# Designing a minibinder against an HPr-like phosphotransfer protein

The target is a phosphotransferase system HPr-like phosphotransfer protein from Bacillaceae.

Target sequence: MKKHMTFTLRNRISAATLMALSHRLKEEKRDVTFTLEQTSINADDTLSLISFFLVAPMNSTISLTCDEEDAEQVLYYVTQTILEENRPMANTSA

Starting binder sequence: NDDDEGLSPAEKKWLRGVLKNLEVFIKDVRKDARKVKSKKLKRLARDLGKLHERIRKAKYLSRRKILKLVRESAKVMIDILEQLAKEAA

This is the structural model for those sequences.
């Protein structure tokens, strides 16, 4: 059974973060698909993942599909990467 | 007949975002390449800069051509990230 999740892209996600995410998903053999409008890519393919997020507009809604048994871990990884990259920039102030 | 070969205003705004993302990444890589005095990183940054320029010029040609160039750019970005990791080790 597949689990569907969505999130809103609020900030750019670095290519290094996406590469690490794809490597982890591939290593753990978790089948994750990201979809924006009519474009779907498998997240364990680093090239496709970086290309997808390069073209995704800010504030777009991105869909994520994975196996139900992977849903908790995939959500954790996405939260750790996407939420960290989309936090407001808190600069060290003067 | 403004849109037979061209991008819509929304697509042009989208493209400006793509070009900005590449510009920022290239600028950071060029800075890193000079800091660590890496000829390979400098060459990879130059290759990505050529792709960036081709994307900028291709916006009047076709959406498909732009997306192909974006995918090629992502490949060079992966090479850069792998080279940065190699030189940090």

None of these binders has been made or tested; all structures and binding effects are computed predictions.

## 1. N21D + E82I

How does N21D + E82I alter the interaction with the target, taking the starting design as the reference?

Result: The predicted interaction is greatly diminished. In the reference, Asn21 on the binder's first helix hydrogen-bonds to target Arg12, and Glu82 on its third helix rests against target Met19. Aspartate could in principle pair with arginine, and isoleucine with methionine, but the candidate cannot be placed reliably on the target, so the cause is unclear.

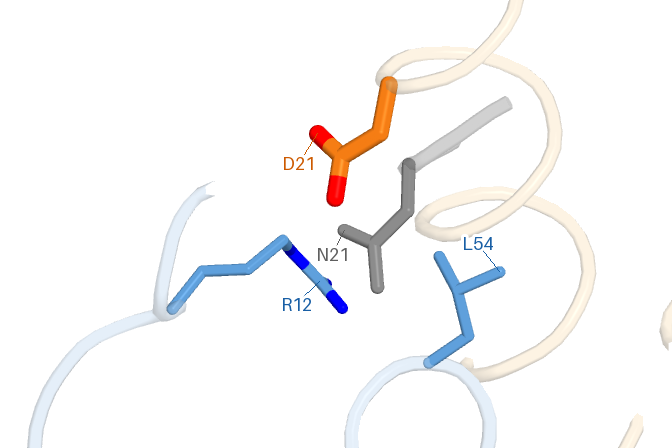
N21D near target Arg12 and Leu54, with the old side chain gray, the new one orange and target residues blue. Here and below, any dashes link polar atoms that lie close in one sampled model; the text goes by what most predictions agree on, which may be fewer bonds.

## 2. V18L + K75F

With V18L + K75F, does the binder become less sticky toward the target?

Result: Yes, it is predicted to be far less sticky. The binder's Val18 (first helix) meets target Val55, and Lys75 (third helix) lies against target Leu47. Both replacements are hydrophobic, like those partners, yet no dependable binding arrangement emerges. Matching greasy with greasy is apparently not enough.

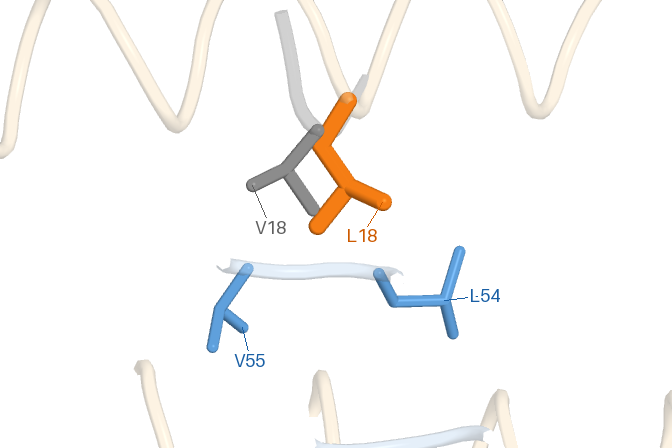
V18L near target Leu54 and Val55, overlaid on the reference's pose.

## 3. V18M + I78Y

Suppose someone swaps in V18M + I78Y. Is that an upgrade for binding?

Result: No, a large predicted downgrade. Ile78, on the binder's third helix, nestles against target Thr46, Leu47 and Ile50. Tyrosine brings a bulky ring there, while methionine lengthens the side chain facing target Val55. Crowding is plausible, but the candidate's position is too uncertain to tell.

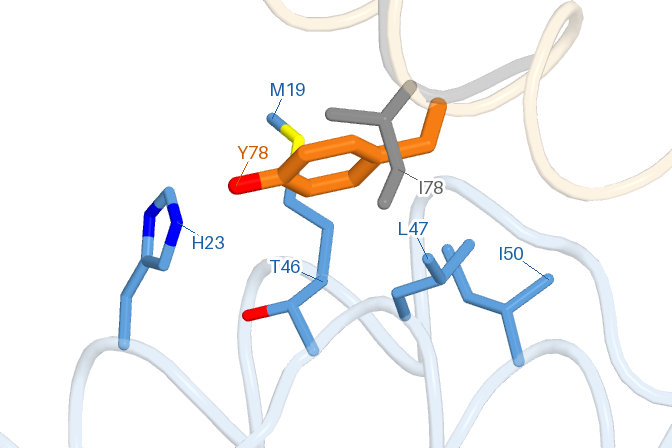
I78Y among target Met19, His23, Thr46, Leu47 and Ile50.

## 4. N21D + L22Y + V70A

Could N21D + L22Y + V70A boost binding?

Result: No, predicted binding falls sharply. The binder's Asp21 stays against target Arg12 but lacks asparagine's hydrogen bond. Tyr22 engages target Leu54, which leucine only grazed. On the third helix, shrinking Val70 to alanine keeps target Leu54 but gives up Val55. The losses may outweigh the added contact.

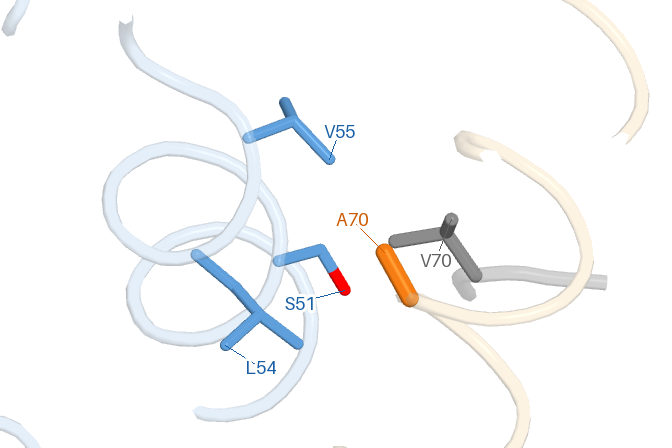
V70A beside target Ser51, Leu54 and Val55.

## 5. E11D + V24S

Is E11D + V24S likely to gain or lose affinity?

Result: It is predicted to gain affinity, and becomes the reference. Both mutations lie on the binder's first helix. Position 11 has no lasting target contact either way; Val24 brushed target Arg12, while Ser24 makes no consistent contact. A small polar residue may suit that charged neighborhood, but the contacts do not explain the gain.

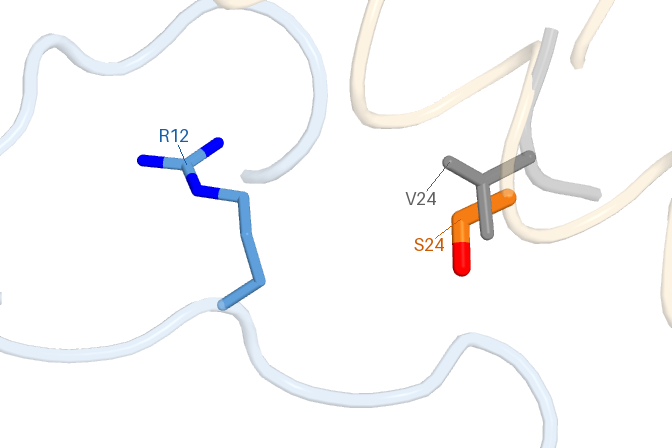
V24S near target Arg12.

## 6. D32E + E82Q

Does D32E + E82Q retain, exceed or fall short of the reference's binding?

Result: It falls far short in the prediction. Binder position 32, on the first helix, stays clear of the target. Gln82 only skims target Met19, where glutamate sat firmly. That loosening is the visible change, although glutamine is similar in size and the accompanying mutation could also contribute.

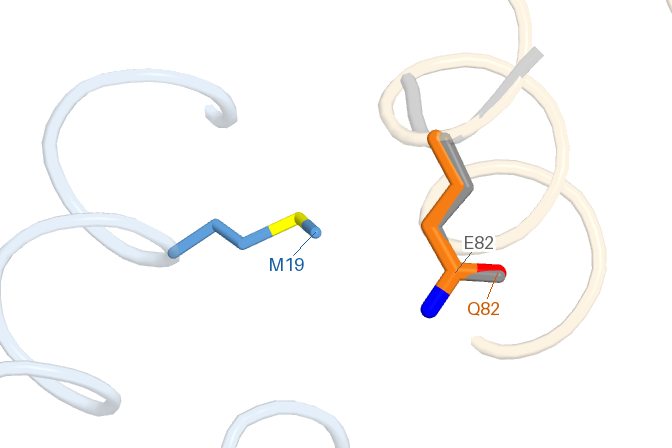
E82Q beside target Met19.

## 7. V18L + M77D + L81M

How does V18L + M77D + L81M alter the interaction?

Result: The modelled interaction is much weaker. On the binder's third helix, Met77 covers target Ile50 and Leu54, and Leu81 meets target Ala15, Ala16 and Met19. The candidate, which also enlarges Val18, has no credible docked structure. Burying aspartate's charge against hydrocarbon side chains is a likely cost, though it is not tested alone.

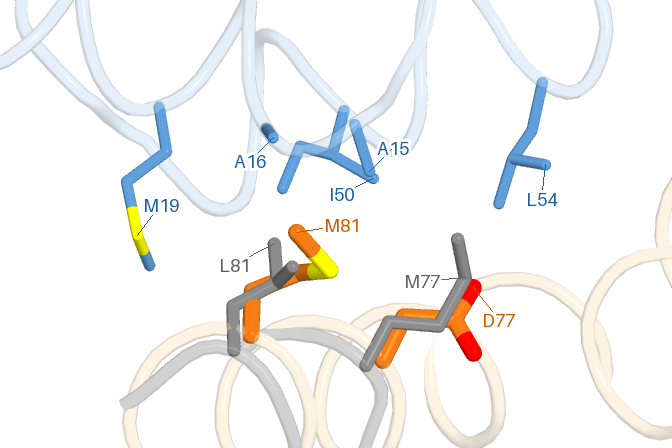
L81M and M77D near target Ala15, Ala16, Met19, Ile50 and Leu54, overlaid on the reference's pose.

## 8. W14D + M77Q

With W14D + M77Q, does the binder become less sticky?

Result: Yes, much less sticky by prediction. Trp14, on the binder's first helix, leans on target Val55 and hydrogen-bonds to its backbone. Aspartate has neither the ring nor its hydrogen-bond donor, and Gln77 puts a polar group where methionine met target Ile50 and Leu54. Lost hydrophobic surface may be why no reliable complex is found.

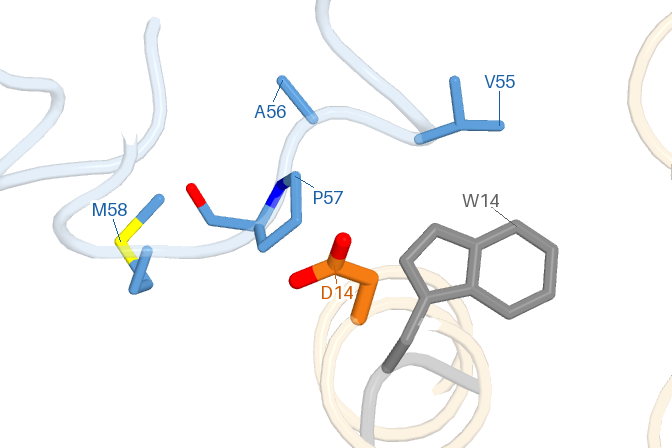
W14D near target Val55, Ala56, Pro57 and Met58, overlaid on the reference's pose.

## 9. W14Y + N21A + H52L

Suppose someone swaps in W14Y + N21A + H52L. Is that an upgrade?

Result: No, the computed downgrade is large. The binder's Tyr14 contacts target Val55 and Pro57, trading the Val55 backbone hydrogen bond for one to target Glu37. In the current reference, Asn21 hydrogen-bonds to the backbone of target Leu54; alanine cannot, and merely grazes Leu54 and Arg12. Binder position 52, on the second helix, remains out of contact. The lost backbone bonds are plausible culprits.

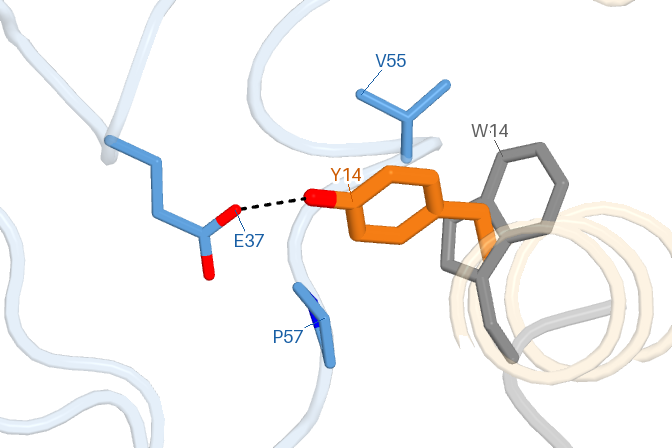
W14Y with target Glu37, Val55 and Pro57.

## 10. L22Y + V70L + E82R

Could L22Y + V70L + E82R boost binding?

Result: No, it is expected to reduce binding greatly. The reference's Leu22 meets target Leu54, Val70 fits against target Ser51, Leu54 and Val55, and Glu82 touches target Met19. This candidate enlarges all three and reverses the charge at 82, leaving its placement uncertain. Tyr22 was accommodated in candidate 4, so the other mutations or the combination seem likelier to disrupt docking.

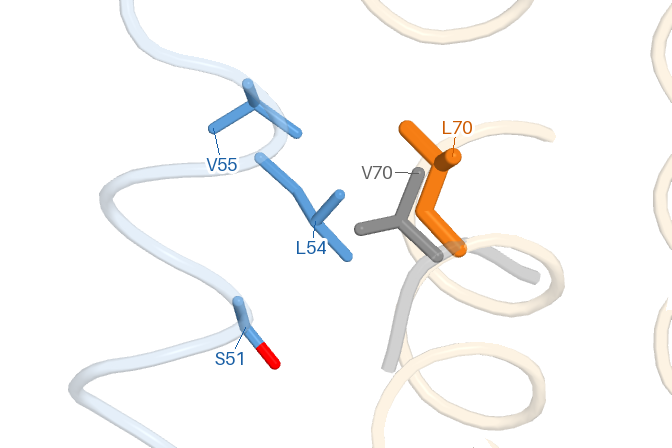
V70L near target Ser51, Leu54 and Val55, overlaid on the reference's pose.

## 11. K12R + A45V

Is K12R + A45V likely to gain or lose affinity?

Result: A gain is predicted, and this candidate becomes the reference, retaining E11D + V24S. Neither binder position 12 (first helix) nor 45 (second helix) holds a target contact before or after. Arginine keeps the positive charge and valine adds hydrophobic bulk. An effect on the binder's own fold is possible, but contacts offer no explanation.

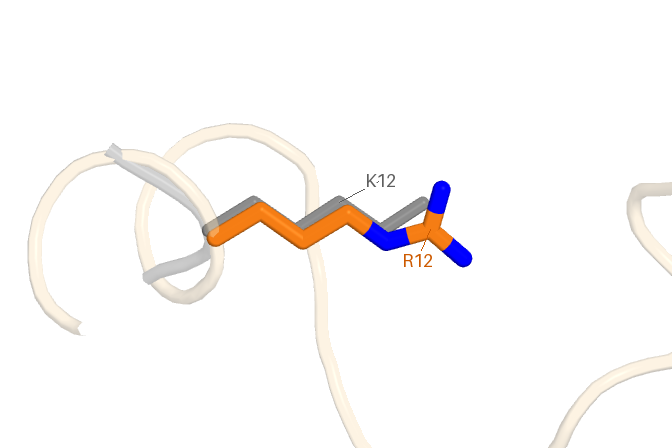
K12R on the binder, with no target residue close enough to draw.

## 12. N21E + K75L

Does N21E + K75L retain, exceed or fall short of the reference's binding?

Result: Its predicted binding falls short. The binder's Leu75 touches target Leu47 just as lysine did. Glu21 lies against target Arg12 and Leu54 but loses asparagine's hydrogen bond to the Leu54 backbone. Asparagine's amide can donate to a backbone carbonyl, whereas a carboxylate cannot, which may account for the drop.

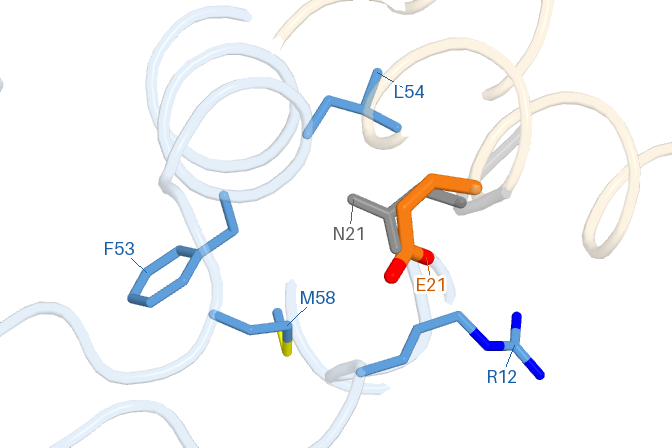
N21E among target Arg12, Phe53, Leu54 and Met58.

## 13. V70E + A74M

How does V70E + A74M alter the interaction?

Result: The predicted interaction is severely diminished. On the binder's third helix, Val70 faces target Leu54 and Val55, and the small Ala74 sits against target Ile50. Glutamate brings charge to a greasy patch, and methionine needs far more room than alanine. Either could explain why the candidate lacks a trustworthy binding position.

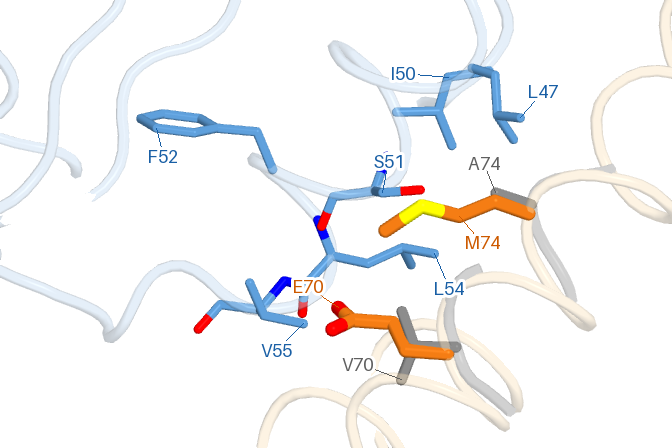
A74M and V70E near target Leu47, Ile50, Ser51, Phe52, Leu54 and Val55, overlaid on the reference's pose.

## 14. V18Y + M77V

With V18Y + M77V, does the binder become less sticky?

Result: Yes, its modelled stickiness drops steeply. Tyrosine is much larger than the binder's Val18, which abuts target Val55. Valine is shorter than Met77, which reaches target Ile50 and Leu54, and is less favorable in a helix. The complex is too uncertain to show whether crowding, lost reach or something else is responsible.

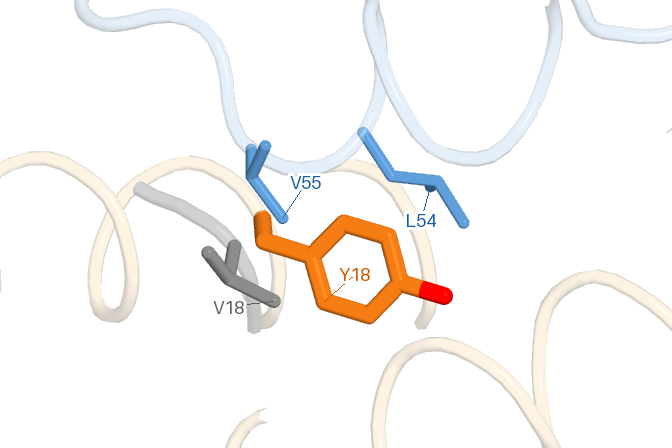
V18Y near target Leu54 and Val55, overlaid on the reference's pose.

## 15. V18L + R71Y + E82N

Suppose someone swaps in V18L + R71Y + E82N. Is that an upgrade?

Result: No, a predicted downgrade. The binder's Leu18 reaches target Leu54 as well as Val55, so leucine can fit here. On the third helix, Tyr71 meets target Ser51 instead of arginine's partner Leu47, and the shorter Asn82 hardly reaches target Met19. Binder Val70 picks up Ser51, but Leu67 loses Val55. The new contacts apparently fail to compensate for those surrendered.

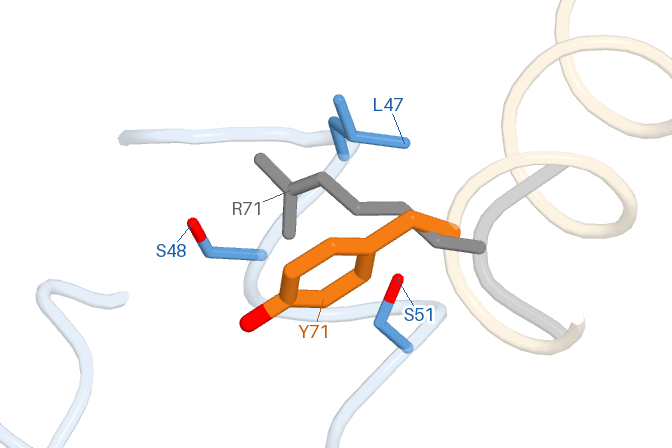
R71Y near target Leu47, Ser48 and Ser51.

## 16. E5K + L7R + Y60G

Could E5K + L7R + Y60G boost binding?

Result: Yes, it is predicted to boost binding, and becomes the reference. These binder loop positions make no stable target contact before or after, yet the interface shifts. Binder Asn21 gains contact with target Leu54 and a hydrogen bond to the Ala56 backbone, and Phe25 gains target Ile13. Meanwhile, binder Trp14 lets go of Val55 entirely, and Met77 leaves Ile50. Added positive charge or glycine's flexibility may reseat the helices, but no single mutation can be credited.

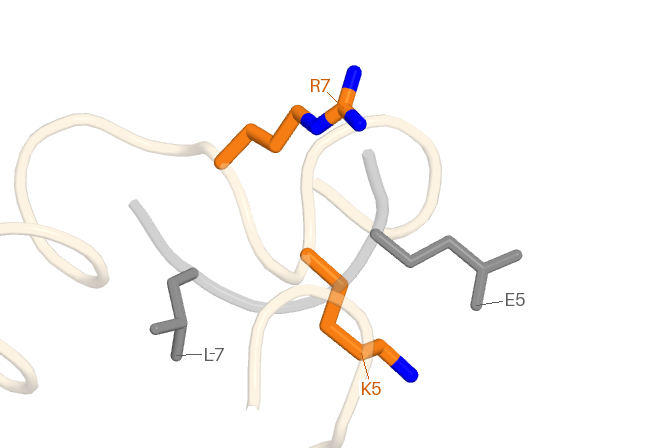
E5K and L7R on the binder, with no target residue close enough to draw.

## What this target wants from a binder

The best design is candidate 16, which carries E5K + L7R + E11D + K12R + V24S + A45V + Y60G. It is predicted to bind far better than the start, with a confidently modelled interface.

Final sequence: NDDDKGRSPADRKWLRGVLKNLESFIKDVRKDARKVKSKKLKRLVRDLGKLHERIRKAKGLSRRKILKLVRESAKVMIDILEQLAKEAA

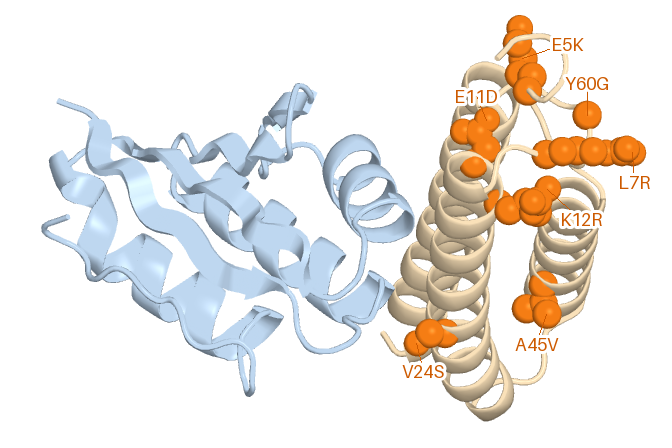
The whole final complex, with the target pale blue, the binder pale orange and side chains that differ from the start as orange spheres.

The predictions favor well-fitted hydrophobic side chains on the binder's first and third helices. Val18, Leu22, Leu67 and Val70 cover target Leu54 and Val55. Aromatic Phe25 spans target Ile13, Ala15, Leu18, Ile50, Phe53 and Leu54. Small Ala74 meets target Ile50, flexible Met77 reaches Ala15 and Leu54, Ile78 fits against Thr46, Leu47 and Ile50, and Leu81 against Ala15, Ala16 and Met19. The long side chains of binder Arg71 and Glu82 add contact with target Leu47 and Met19, respectively.

They also favor polar residues facing the target's loops. Binder Asn21 hydrogen-bonds to the backbone of target Phe53, Leu54 and Ala56, and every candidate replacing it fares worse. In the final model, binder Ser24 hydrogen-bonds to target Arg12, and Asp28 rests against target Ser14.

The predictions argue against charged or polar residues at binder positions 70 and 77, extra bulk at 18, 74 and 78, and replacing Asn21 or Glu82. Because mutations always come in groups, these warnings are inferences. All the predicted gains come from positions with little or no target contact at the time, which favors keeping the central contact residues and varying their surroundings.